# Reshaping a nanobody against an Asp23/Gls24 protein

The target is an Asp23/Gls24 family envelope stress response protein from Caldisericum exile, possibly a single domain of it: MSKIILTIDALSSIIENVVLNIEGVKGLYGKSPVKCVFEDSIINVEVNVVARFDYDLRNLGNLIAETVKLEVENITPFKVSEIIVIFGDISYES

The starting nanobody is: DVQLVESGGGLVQPGGSLRLSCAASGRTSSIRAMGWFRQAPGKAREFVVAITRLGNTNDAVSLEGRFTISRDNAKNTVYLQINSLRPEDTAVYYCASSVGRIIPRLSDPDEYDYWGQGTLVTVSS

Predicted complex (target, then binder):
């Protein structure tokens, strides 16, 4: 039997790594690109990313949201109520 | 579904400051971002600044940080603080809200679903 203590900062770091591994994501945007809020046994997430120029941003955004939801719900006992995806910049370098 | 009402516009002197308000009503729980745009006579609508539900912000680089957005969640209101006012800041200022979970660009007016009627800011020359 094991117990894991997962902080909001640790969760944010995990989400950063998940997002950076998604094809079409070139990076994270800004000083706090992932924001997580835990409230009433529900997790809300916002991510701010840099996308490759040749990706459809709505399709990529949906993929990011679905991937983050699945990973967060896999590693925590809580549900993700909302994931908001913002594209802060577009990278024209492949 | 969402109604937005701007207030606080008026006539100000160059170098002055002004604070605009945008009160949201209706289905405010659906709002995921709120932004300020402006439109000067004869010009296209221009992005000023926006804030998301959890606090991500973007502002127009060309405005040199003179415009700051803040939010009062208890009142469902966002504010625009305008400092060091210049005659070229004369415009109708619009509040806008987005209900989208995917926001490709906070600066793109097409990402905003509901708009206020605007409030006029005039900076005397």
């Amino acid at each position: 039997m094991s117990k894991i203590i997962l902080t909001i900062d640790a969760l944010s770091s995990i989400i950063e790594n998940v997002v950076l591994n998604i094809e079409g994501v070139k990076g994270l945007y800004g000083k706090s690109p992932v924001k997580c809020v835990f409230e009433d046994s529900i997790i809300n997430v916002e991510v701010n990313v840099v996308a490759r120029f040749d990706y459809d941003l709505r399709n990529l955004g949906n993929l990011i949201a679905e991937t983050v939801k699945l990973e967060v719900e896999n590693i925590t006992p809580f549900k993700v109520s909302e994931i908001i995806v913002i594209f802060g910049d577009i990278s024209y370098e492949s | 579904d969402v109604q937005l009402v701007e207030s606080g516009g008026g006539l100000v002197q160059p170098g002055g400051s002004l604070r605009l308000s945008c009160a949201a009503s209706g289905r405010t729980s659906s709002i995921r971002a709120m932004g300020w745009f402006r439109q000067a006579p004869g010009k296209a609508r221009e992005f000023v600044v926006a804030i998301t539900r959890l606090g991500n912000t973007n502002d127009a680089v060309s405005l040199e940080g003179r415009f700051t957005i803040s939010r009062d969640n208890a009142k469902n209101t966002v504010y625009l603080q305008i400092n060091s006012l210049r005659p070229e800041d004369t415009a109708v200022y619009y509040c806008a809200s987005s209900v989208g979970r995917i926001i490709p660009r906070l600066s793109d007016p097409d990402e905003y679903d509901y708009w206020g009627q605007g409030t006029l800011v005039t900076v005397s020359s």

Residues are numbered sequentially along each chain, without an antibody numbering scheme. The site spans target strands carrying E46 and E82 to F87, and a helix running through L57 to E66. All structures and outcomes here are computed, and none has been checked by experiment. Each variant is compared with the parent sequence, the best design so far.

## CDR3 and CDR2 along the helix and strands

Binder R105 only grazes target F87, I90 and Y92, so what does R105T do? The modelled interface deteriorates, and no reliable pose emerges. Such light contacts do not explain the loss.

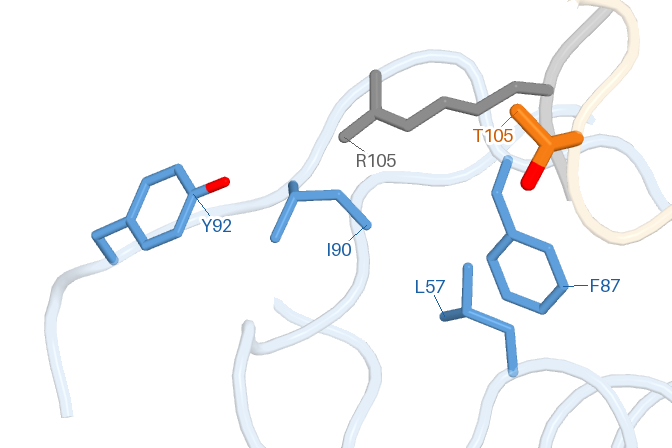
R105T near target L57, F87, I90 and Y92, with the old side chain gray, the new one orange and target residues blue. Here and below, any dashes link polar atoms that lie close in one sampled model; the text goes by what most predictions agree on, which may be fewer bonds.

Binder P104 rests against target L57 and R58. How does P104I fare? Computed binding goes up, and this becomes the parent sequence. Isoleucine keeps both contacts and reaches target F87, probably filling this hydrophobic patch more fully.

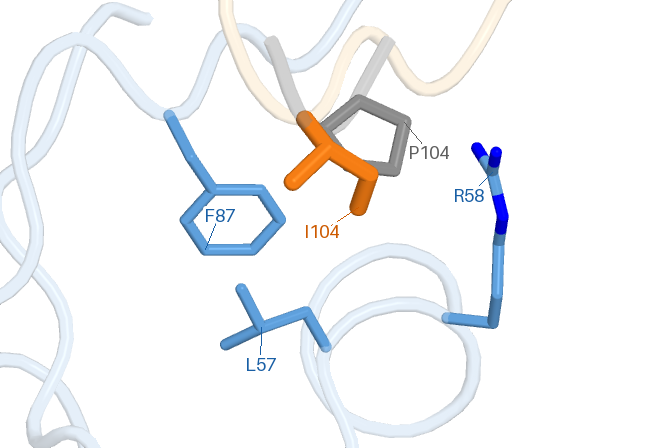
P104I beside target L57, R58 and F87.

What about N58I, at a binder residue that brushes target Y29? It is predicted to be harmless but no help, and is not kept. Isoleucine merely skims target N48, suggesting a peripheral position.

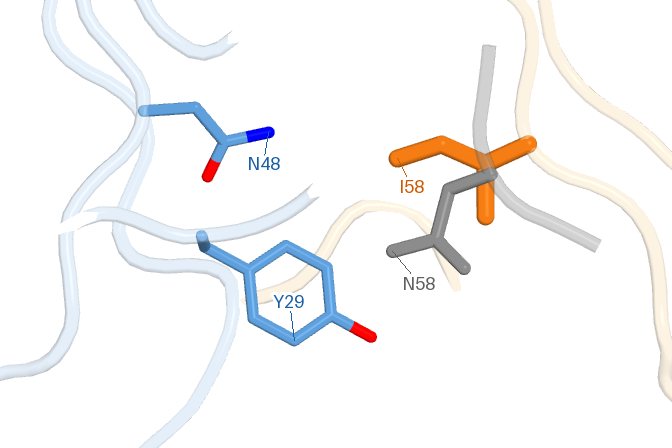
N58I with target Y29 and N48.

Binder I104 now lies against target L57, R58 and F87. What follows from I104F? The variant is a poorer predicted binder. The ring touches the same residues, but binder R53, L54 and I102 lose backbone hydrogen bonds, perhaps because its bulk displaces the loops.

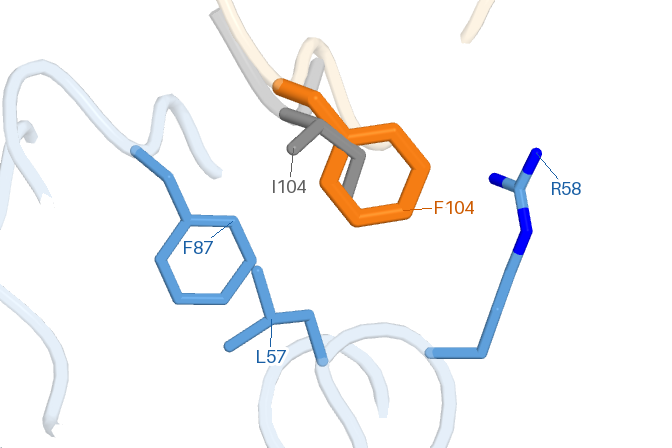
I104F beside target L57, R58 and F87.

Binder L106 sits on target I86. How does the calculation treat L106V? It disfavors the change. Valine hardly reaches target I86 or F87, so its shape probably covers this spot less well.

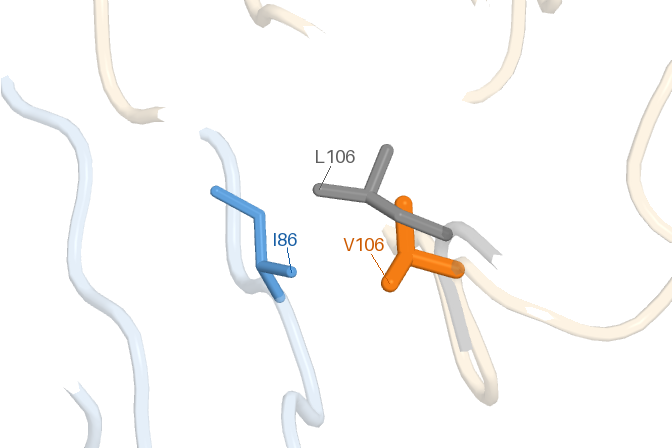
L106V next to target I86.

What happens with L54F, I102V and L106P together? Binder L54 covers target K35, V37 and N44 to E46; I102 meets target R58, G61, V85 and F87; and L106 touches target I86. Computed binding stays about level, so the parent sequence stands. F54 trades target K35 and V45 for E82 and I84, V102 loses V85, and P106 holds I86. Gains and losses may cancel.

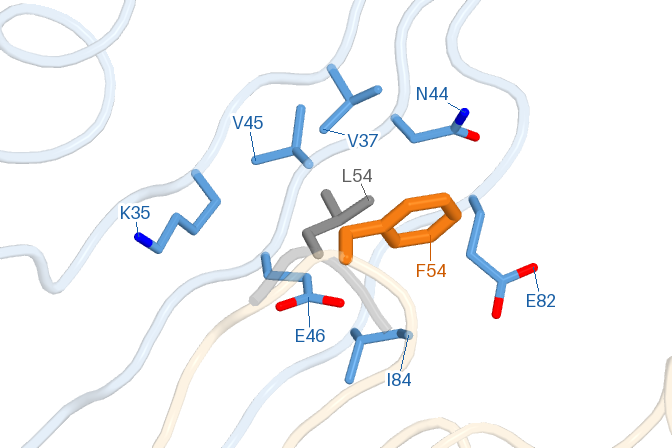
L54F among target K35, V37, N44, V45, E46, E82 and I84.

## Around target E46, E82 and I84

Binder T52 hydrogen-bonds to target E46 and leans on I86. What comes of T52K? The modelled interface deteriorates sharply, leaving no dependable pose. Although lysine complements glutamate in charge, it is probably too long for this space.

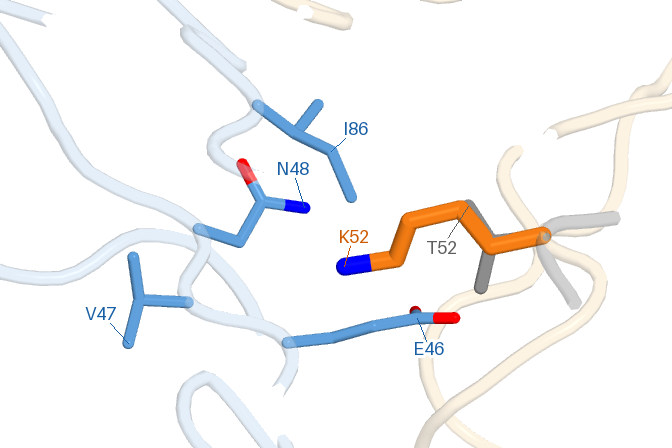
T52K laid onto the earlier design's pose, with target E46, V47, N48 and I86.

How do R32Y, I102V and E111N fare together? Binder R32 pairs with target E82 and touches I84, I102 meets target R58, G61, V85 and F87, and E111 pairs with target R58. The variant is a better predicted binder, and all three changes carry forward. Y32 keeps target I84, V102 keeps G61 and F87, and N111 has no lasting contact, while binder L54 gains target I84. No single change can be credited, but the two salt bridges appear dispensable.

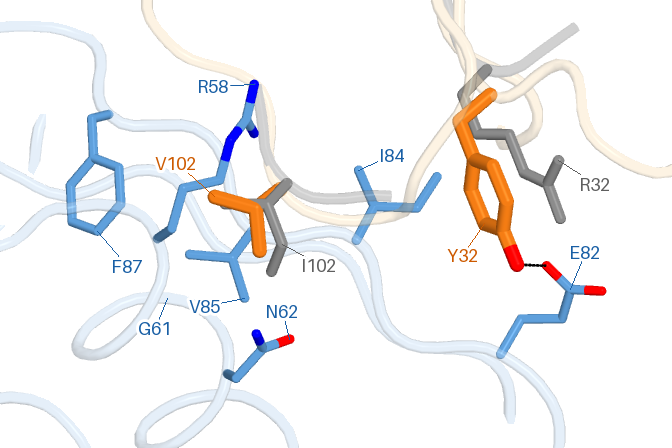
I102V and R32Y with target R58, G61, N62, E82, I84, V85 and F87.

Binder T52 now both hydrogen-bonds to and presses against target E46. What does T52M bring? Computed binding goes down steeply, with no trustworthy pose. Like lysine, methionine is long and lacks a hydroxyl, suggesting that this position needs a small hydrogen-bonding side chain.

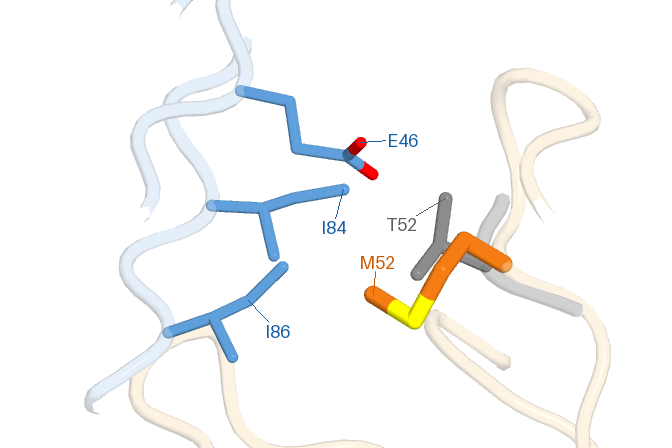
T52M near target E46, I84 and I86.

What of Y32H, I103M and L106F? Binder Y32 touches target I84, I103 lies over target I84 and I86 while its backbone pairs with V85 and F87, and L106 by now only grazes target I86. The calculation disfavors the combination. H32 keeps its contact and F106 settles on target I86, but M103 retains only the backbone bonds, and binder L54 leaves target I84. Thinner hydrophobic cover may be responsible.

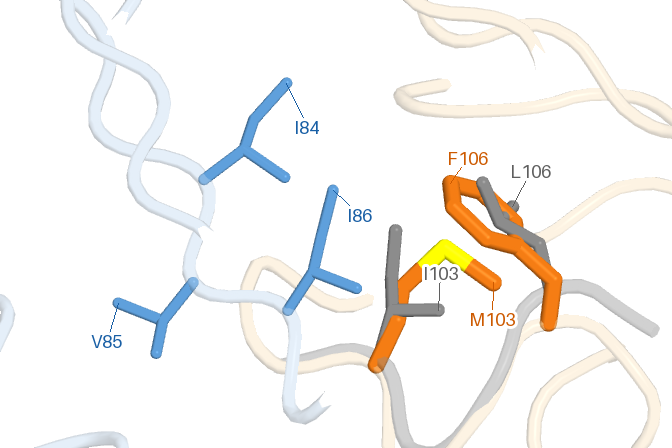
I103M and L106F along target I84, V85 and I86.

How do L54T, N56M and R105T perform? Binder L54 covers target N44 to E46 and I84, with a backbone bond to K35. Binder N56 hydrogen-bonds to target E46, and R105 now has a backbone bond to target F87 and a salt bridge to D89. The set is predicted to be very harmful, and no convincing pose remains. R105T was already unfavorable alone, though the other changes may contribute.

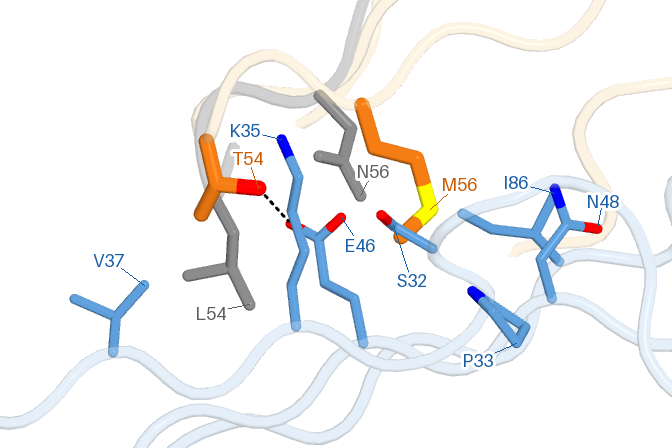
L54T and N56M near target K35, V37, E46, N48 and I86.

And L54E alone, replacing that same leucine over target N44 to E46 and I84? It is a much poorer predicted binder, without a reliable pose. A likely reason is that it swaps nonpolar packing for a negative charge beside target E46.

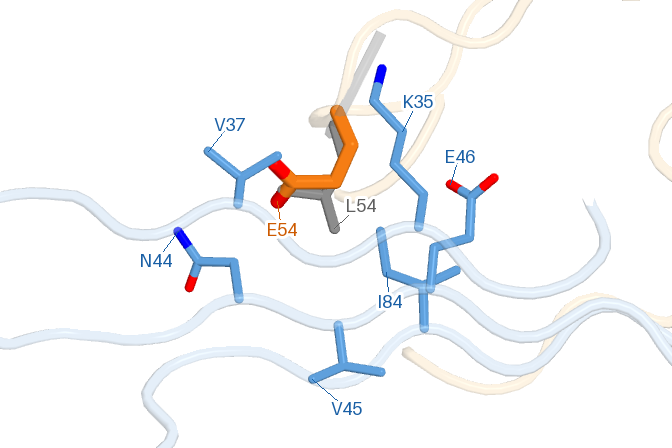
L54E among target K35, V37, N44, V45, E46 and I84.

## The CDR3 edge and its CDR2 neighbors

What results from R101I, V102Y and L106V? Binder R101 contacts target N62, A65 and E66 and pairs by backbone with V85; V102 sits against target G61 and F87; L106 skims target I86. The modelled interface deteriorates severely, and the pose becomes uncertain. Isoleucine cannot make arginine's polar side-chain bonds, tyrosine may crowd the helix, and L106V was unfavorable before, so the blame cannot be divided.

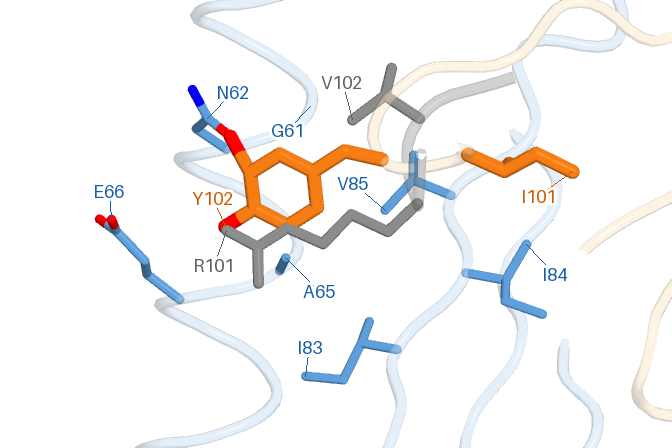
V102Y and R101I with target G61, N62, A65, E66, I84 and V85.

With binder L106 making only slight contact with target I86, what does L106P do alone? Computed binding goes up greatly, giving a new parent sequence. Proline nestles against target I86, and binder R105 gains contact with target I90. The ring may hold the loop in a suitable shape. Its earlier, neutral showing came with other changes and a different parent sequence.

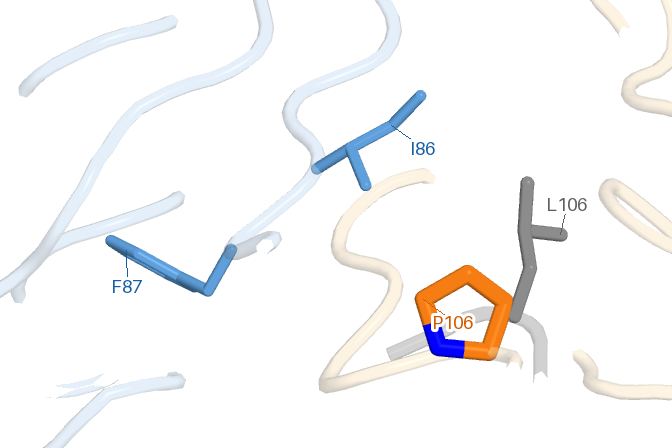
L106P beside target I86 and F87.

How do L54G, N56H and R105E fare? Binder L54 covers target N44 to E46 and I84, N56 bonds to target E46, and R105 meets target F87 and I90. The calculation strongly disfavors them and finds no dependable pose. Lost leucine packing, a disturbed bond to target E46 or a negative charge near target D89 could each matter.

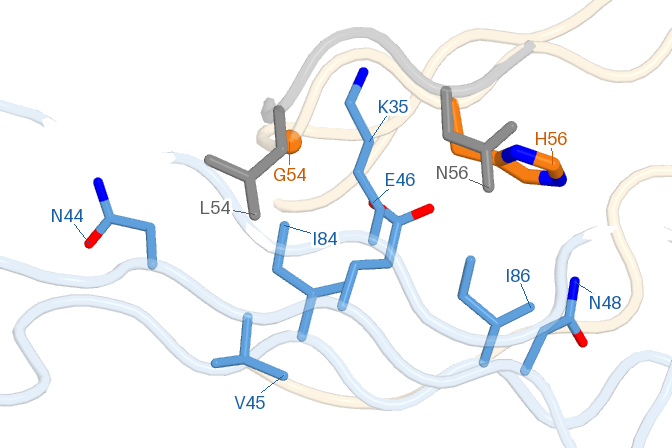
L54G and N56H laid onto the earlier design's pose, with target K35, N44, V45, E46, I84 and I86.

In this parent sequence, binder I104 touches just target L57. What is the effect of I104T? It is predicted to be very harmful. The pose shifts and threonine finds no steady partner, while binder Y32 loses a hydrogen bond to target E82 and R105 leaves target I90. A smaller, polar side chain probably cannot anchor the loop here.

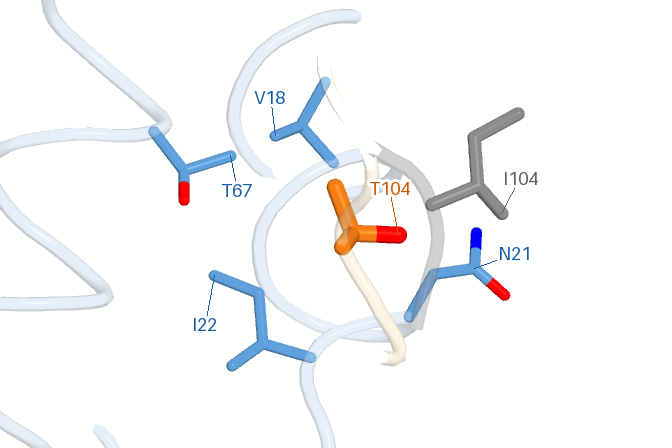
I104T with the old binder laid onto the new pose, near target V18, N21, I22 and T67.

## What the target wants

The best design carries R32Y, I102V, P104I, L106P and E111N, and is a far better predicted binder than the start, with a confidently modelled interface: DVQLVESGGGLVQPGGSLRLSCAASGRTSSIYAMGWFRQAPGKAREFVVAITRLGNTNDAVSLEGRFTISRDNAKNTVYLQINSLRPEDTAVYYCASSVGRVIIRPSDPDNYDYWGQGTLVTVSS

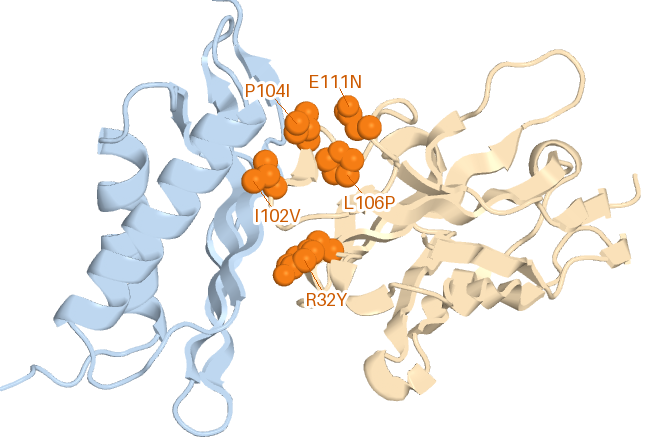
The whole final complex, with the target pale blue, the binder pale orange and side chains that differ from the start as orange spheres.

The predictions favor a CDR3 whose backbone, at positions 101, 103 and 105, pairs with target V85 and F87. Around it they favor isoleucine at 104 against target L57, over proline, phenylalanine or threonine, and proline at 106 against target I86, over leucine or valine. Arginine is preferred to threonine at 105. The best design also places R101 by target N62 and E66, V102 by G61 and I103 over I84 and I86, though none of these was tested alone.

In CDR2, the predictions favor a small hydroxyl-bearing residue at 52, bonding to target E46 alongside binder N56, and a hydrophobic residue at 54. Binder Y32 and R53 engage target E82, while binder position 58 appears tolerant. The calculations argue against long side chains at 52, a negative charge at 54, and bulky or polar replacements at 104.